Biochemist: The target is a DUF721 domain-containing protein from Gammaproteobacteria.

Target sequence: MAKKRPQTVNTILTDPNGDVQFLMHRLSTINALKEQLPKLLSANITKHCRVINLRSSTLVIAVNSSVWANKLRFMLPDLLSDFRTAGYSGLSKIEVVVQPE

Starting minibinder: SKIRRKAKRALRQMKRALQRADDSPIAIRIVIVAIRVLQKIIAKGLSKDSVEILIDLFEERMEKRIEQERNPRERRKARRMLRKAVRILRRLI

Co-folded model of the target and the binder:
């Protein structure tokens, strides 16, 4: 059934299923990036950072204080390059936020 | 597991929310997506960390869809439903 009028149940299910598929794919990508981060940073830095989101092509990393945010921001060009070399060539930016726990 | 048991309870709560949301198409979509998210959490046995991320992603995605709605009355209904859905979901973590 290539086309129907009015819209079928398949059309309705595709819209909500598309959201779920997007969420699950994004979750999988974020979990992979979380596993990659400690491979690219020293343990001293990694323990102050956590991946919290992937917005479009921007990776969002939370840090516990502004001092660590400043240190990480200095490292971002090299870190972005390392992520891209490690297989995440779709990343265009890394954003650092201070998010106290 | 404790998360799976909480998710089954949240699923029942979310299904009841669906029955009450019959006058707003975007509010209905929010609840349907939340139901499917809960079903994925149960089926895959997601970790607490993954559930927390998934809830944040759900909230962000539904906010974008609400911002696309031109009718301010529908946006308000949808935001109320989203807050309710997120509150139910966050009980898992």
């Amino acid at each position: 059934m290539a086309k129907k009028r009015p819209q079928t149940v398949n059309t309705i299910l595709t819209d909500p299923n598309g959201d779920v598929q997007f969420l699950m794919h994004r979750l999988s990508t974020i979990n992979a990036l979380k596993e990659q981060l400690p491979k690219l940073l020293s343990a001293n830095i990694t323990k102050h950072c956590r991946v919290i989101n992937l917005r479009s092509s921007t990776l969002v990393i939370a840090v516990n204080s502004s001092v660590w945010a400043n240190k990480l921001r200095f490292m971002l060009p090299d870190l972005l390059s390392d992520f891209r070399t490690a297989g995440y060539s779709g990343l265009s930016k890394i954003e650092v936020v201070v998010q106290p726990e | 597991s404790k998360i799976r048991r909480k998710a089954k309870r949240a699923l029942r709560q979310m299904k009841r929310a669906l029955q009450r949301a019959d006058d707003s198409p975007i509010a209905i979509r929010i609840v349907i997506v939340a139901i499917r998210v809960l079903q994925k959490i149960i089926a895959k046995g997601l970790s607490k960390d993954s559930v927390e991320i998934l809830i944040d992603l759900f909230e962000e995605r539904m906010e974008k869809r609400i911002e696309q709605e031109r009718n301010p009355r529908e946006r308000r209904k949808a935001r109320r439903m989203l807050r309710k859905a997120v509150r139910i979901l966050r009980r898992l973590i």

Structural biologist: Every structure and binding effect here is computed, not measured.

Biochemist: The first round is L57->F + E60->N. Binder L57 rests against target R26, L27 and I30, and E60 hydrogen-bonds to target N53. Is stronger binding predicted?

Structural biologist: No, predicted binding weakens. F57 trades target L27 and I30 for target L54, and N60 has no steady partner. Either loss could matter.

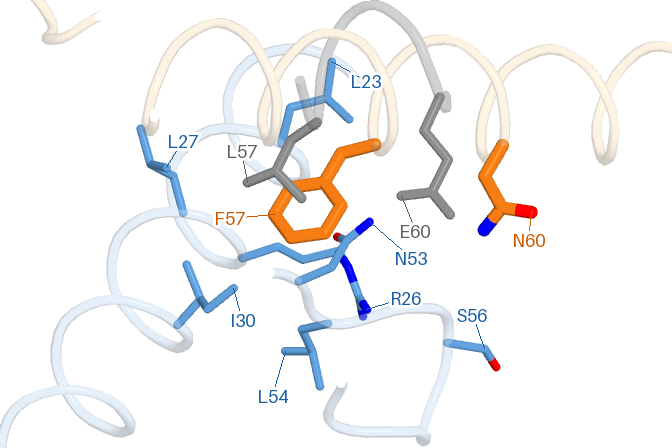
L57->F + E60->N near target R26, L27, I30 and N53, with old side chains gray, new ones orange and target residues blue. Dashes in these pictures mark polar contacts in a single prediction; the discussion ignores those that don't recur across predictions.

Biochemist: Next, L46->Q + E60->D + R61->E. Binder L46 grazes target M24 and L27, E60 bonds to target N53, and R61 salt-bridges target D19 while lying against F22 and L23. Does modelled binding stay intact?

Structural biologist: No, it is impaired. D60 keeps the hydrogen bond, but E61 retains only target F22. Placing an acid near target D19 is the likeliest cost.

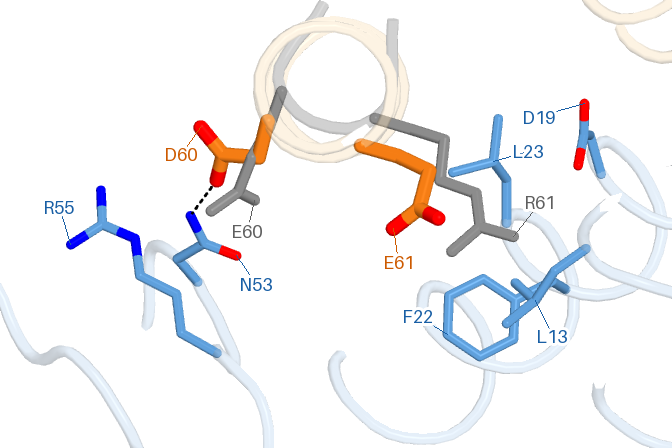
R61->E + E60->D beside target D19, F22, L23 and N53.

Biochemist: In R29->M + I53->L + L54->Q, binder R29 pairs with target D15 and D19, I53 touches target L27 and I30, and L54 covers target L23, M24 and L27. Do the predictions favour this or disfavour it?

Structural biologist: They strongly disfavour it, and no reliable complex emerges. Polar glutamine may suit that hydrophobic patch poorly, though losing the salt bridges could also contribute.

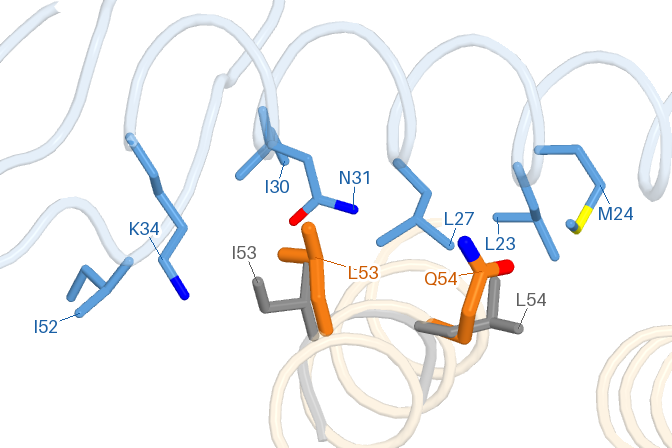
I53->L + L54->Q overlaid on the earlier pose, near target L23, M24, L27 and I30.

Biochemist: Take S50->Q + E60->S + M62->N. Binder S50 touches target L27 and hydrogen-bonds to N31, E60 bonds to target N53, and M62 leans on target D19. Is predicted affinity lower or higher?

Structural biologist: Lower. Q50 only brushes its partners, and S60 and N62 make no lasting contact. The cost may be shared.

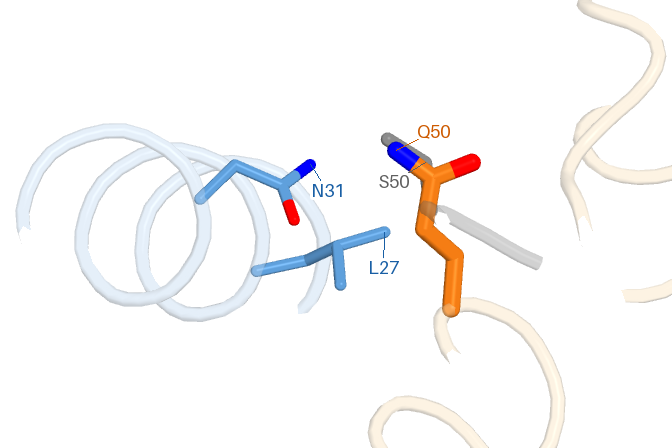
S50->Q beside target L27 and N31.

Biochemist: I53->E + L57->D + R61->Q replaces two binder residues touching target L27 and I30, plus the arginine paired with target D19. Would this swap improve our predicted hit?

Structural biologist: No, it is a large setback, with no trustworthy pose. Burying two acids against hydrophobic side chains is probably costly, and the arginine's charge goes too.

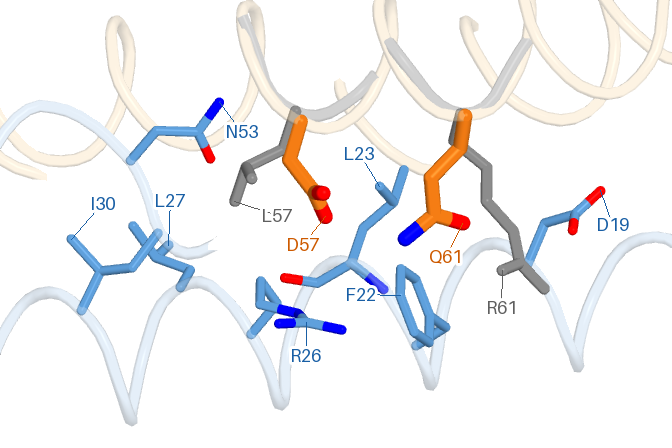
L57->D + R61->Q overlaid on the earlier pose, near target D19, L23, L27 and I30.

Biochemist: Now V37->A + I53->M + L54->D. Binder V37 skims target L23, while I53 and L54 together cover target L23, M24, L27 and I30. Is binding predicted to strengthen?

Structural biologist: No, it weakens sharply, and the placement is uncertain. I suspect D54, since a charge there would shed water with nothing to compensate.

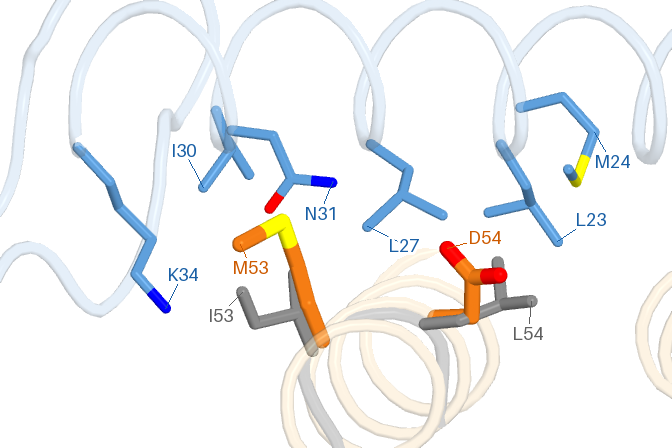
I53->M + L54->D overlaid on the earlier pose, near target L23, M24, L27 and I30.

Biochemist: What about Q19->K + R36->K + I53->N? Binder Q19 has no stable contact, R36 touches target V20 and hydrogen-bonds to N17, and I53 meets target L27 and I30. Does predicted binding survive?

Structural biologist: Yes, and it improves, so all three edits enter the current lead. Binder N53 keeps target I30 and hydrogen-bonds to target K34 and the I52 backbone. K36 adds target P16, while K19 stays unengaged. Position 53 seems to occupy the patch's edge, where an amide finds polar partners, though its effect isn't isolated.

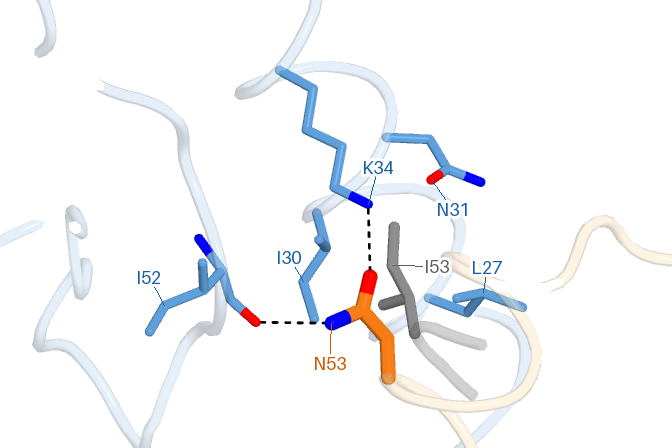
I53->N among target L27, I30, K34 and I52.

Biochemist: Then L57->F + E60->L. In the current lead, L57 touches target R26, L27 and I30, and E60 rests on target R55. Is the pair favoured or disfavoured computationally?

Structural biologist: Neither, it seems. L60 loses contact, but this time F57 keeps all three partners and adds target L54. The ring can apparently fit, without evident benefit.

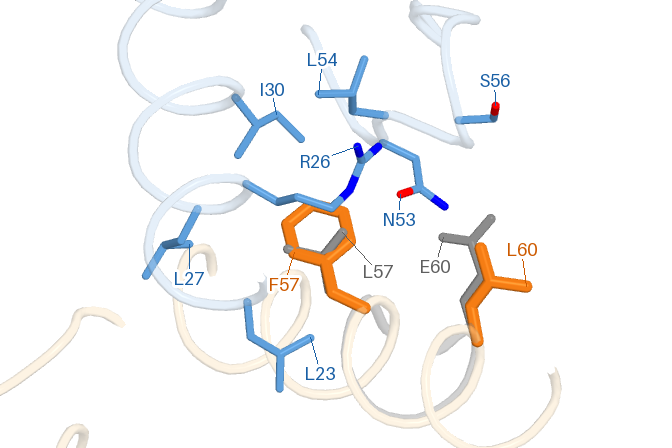
L57->F + E60->L near target R26, L27, I30 and L54.

Biochemist: Consider R29->Q + L54->E + R61->A. Both binder arginines pair with target D19, and L54 sits on target L23 and M24. Is expected affinity lower or higher?

Structural biologist: Much lower, with no dependable binding mode. Position 54 again turns polar and two salt bridging groups disappear, so the causes can't be separated.

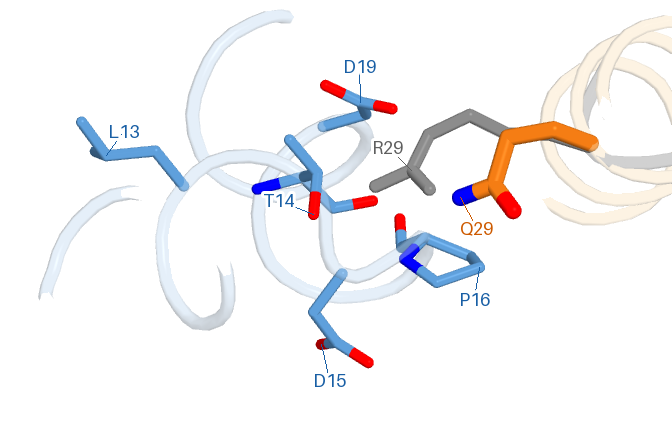
R29->Q overlaid on the earlier pose, near target T14, D15 and D19.

Biochemist: With L46->A + F58->Q + R61->Y, binder L46 brushes target L27, F58 touches target L23, and R61 engages target D19, F22 and L23. Would this be a predicted improvement on the current lead?

Structural biologist: No, a lateral change. A46 loses touch, Q58 still meets target L23, and Y61 keeps all three partners, hydrogen-bonding to target D19. A long hydrogen-bond donor may be enough there.

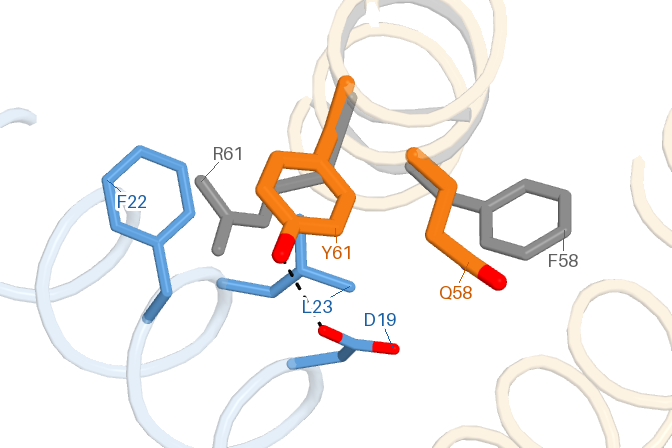
R61->Y + F58->Q beside target D19, F22 and L23, with the old binder laid onto the new pose.

Biochemist: Next comes R29->Y + S50->N + R65->K. Binder R29 contacts target T14, D15 and D19, S50 touches target L27, and R65 salt-bridges target D19. Does this bring stronger predicted binding?

Structural biologist: Yes, and this becomes the current lead. Y29 spreads over target L13, D15, P16 and D19, hydrogen-bonding to D19 and the D15 backbone. N50 stays on target L27, and K65 keeps the salt bridge while adding target I12. Binder I26 and Q68 also reach target L13 and I12, respectively. The wider hydrophobic coverage plausibly helps.

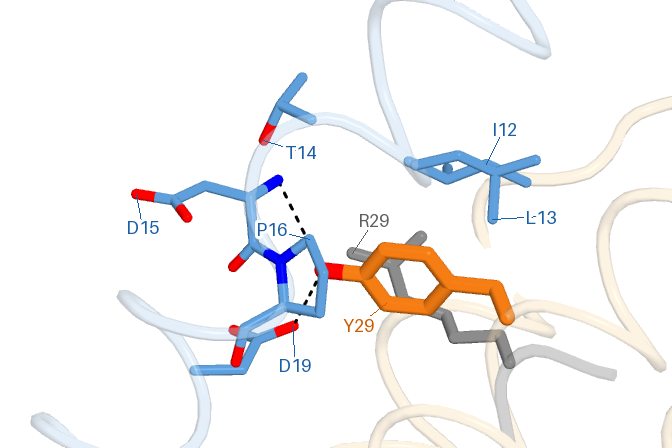
R29->Y against target L13, D15, P16 and D19.

Biochemist: Y29->W + K65->F alters that same region, where binder Y29 spans target L13, D15, P16 and D19, and K65 holds target I12 and D19. Is modelled binding preserved?

Structural biologist: No, it suffers. W29 still bonds to target D19 but loses D15, and F65 keeps only target I12. Binder I26 and Q68 lose their contacts. The missing salt bridge or the extra bulk could be responsible.

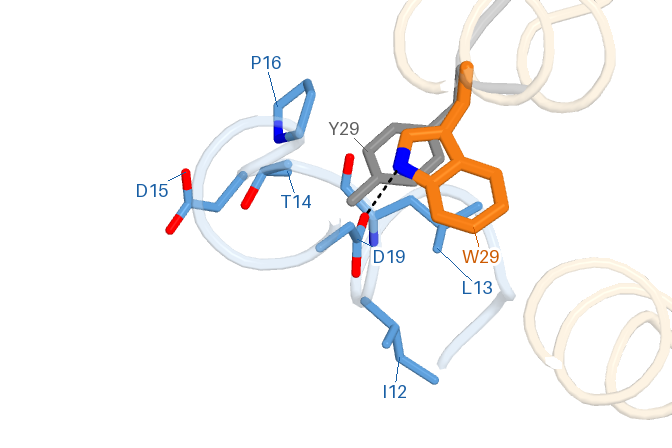
Y29->W against target L13, D15, P16 and D19.

Biochemist: And Y29->L + E60->Q? Binder Y29 hydrogen-bonds to target D15 and D19, while E60 touches target R55 and bonds to the S56 backbone. Favourable or unfavourable in the predictions?

Structural biologist: Apparently neither. L29 touches only target T14 and P16, and Q60 hardly engages. The contacts don't explain the tie, which cautions against crediting tyrosine alone for the earlier gain.

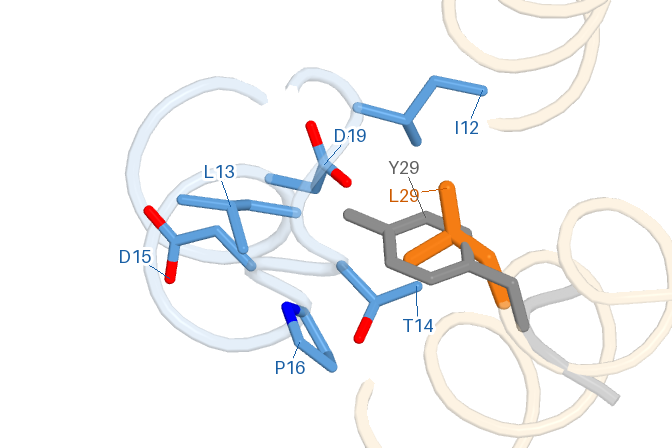
Y29->L near target L13, T14, P16 and D19.

Biochemist: In K40->R + D49->A + F58->L, binder K40 lies across target V20 and M24, D49 grazes target K34, and F58 meets target L23. Is computed affinity lower or higher?

Structural biologist: Essentially the same. Each replacement keeps those partners, although a few contacts elsewhere drop out. These positions seem tolerant.

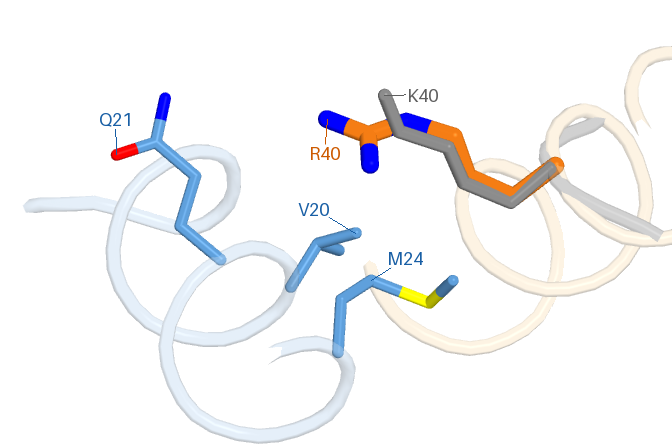
K40->R beside target V20 and M24.

Biochemist: Now N53->Y + R70->K. Binder N53 touches target I30 and hydrogen-bonds to K34 and the I52 backbone, while R70 has no steady contact. Would swapping improve the predicted hit?

Structural biologist: No, a setback. K70 remains unengaged. Y53 gains target L27 and the L54 backbone but gives up both earlier bonds, and binder L57 loses target L27 and I30. The ring probably crowds that neighbour.

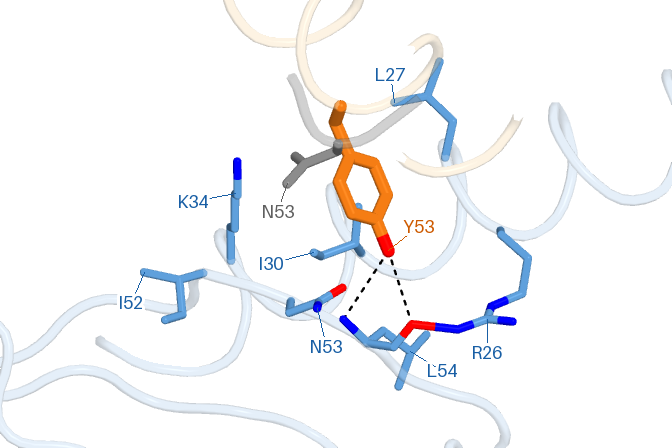
N53->Y among target L27, I30, K34, I52 and L54.

Biochemist: Take D56->N + E60->D. Binder D56 skims target N53, and E60 contacts target R55 and the S56 backbone. Is binding predicted to be stronger than the current lead's?

Structural biologist: Yes, and both edits are kept. N56 rests on target N53 and hydrogen-bonds to the I52 backbone. D60 bonds to target N53 and salt-bridges R55. Binder E52 now pairs with target R50, and binder N53 adds the target V51 backbone. These short polar groups seem to match the target's strand, though neither edit is isolated.

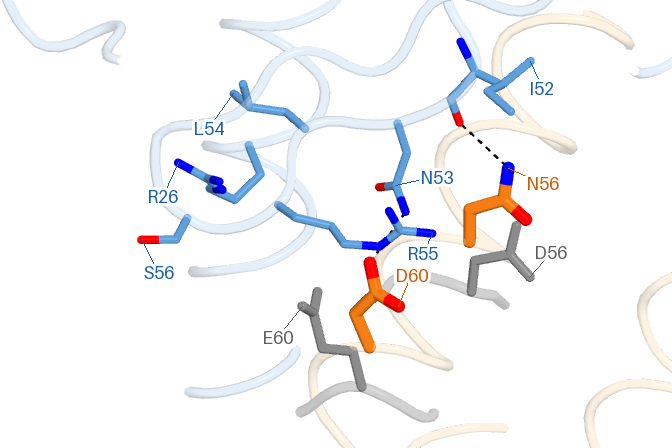
D56->N + E60->D along target I52, N53 and R55.

Biochemist: Which design is best overall?

Structural biologist: That one, with a confident modelled interface and far better predicted binding than the start: SKIRRKAKRALRQMKRALKRADDSPIAIYIVIVAIKVLQKIIAKGLSKDNVENLINLFEDRMEKKIEQERNPRERRKARRMLRKAVRILRRLI

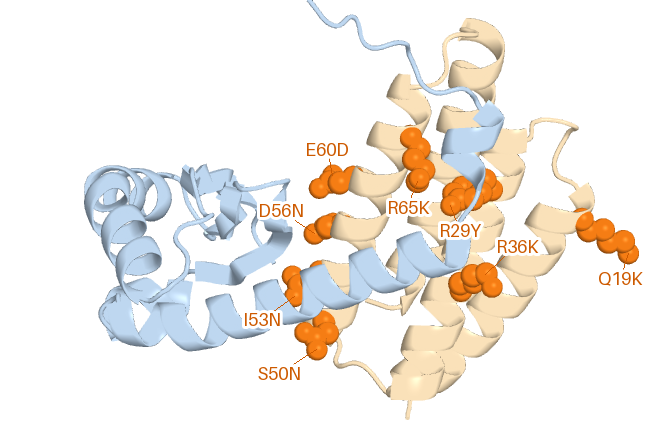
The final complex, with the target pale blue, the binder pale orange and side chains changed from the start as orange spheres.

Biochemist: So what does this target want?

Structural biologist: The predictions favour a hydrophobic centre, with binder L54 and L57 covering target L23, M24, L27 and I30. Every variant making either polar fares far worse, though always alongside other edits.

Around target D19, they favour positive charges or hydrogen-bond donors: binder R61, for which tyrosine seems acceptable, and K65. Binder Y29 and K36 cover the region around target P16, although leucine is tolerated at 29. Along the target's strand, they favour short polar side chains, with binder N53 and N56 reaching the backbone and D60 meeting target R55. Binder positions 40 and 58 allow some variation.

Beyond a polar centre, the things to avoid appear to be an acid at binder position 61, a bulky ring at 53, and tryptophan at 29 combined with phenylalanine at 65.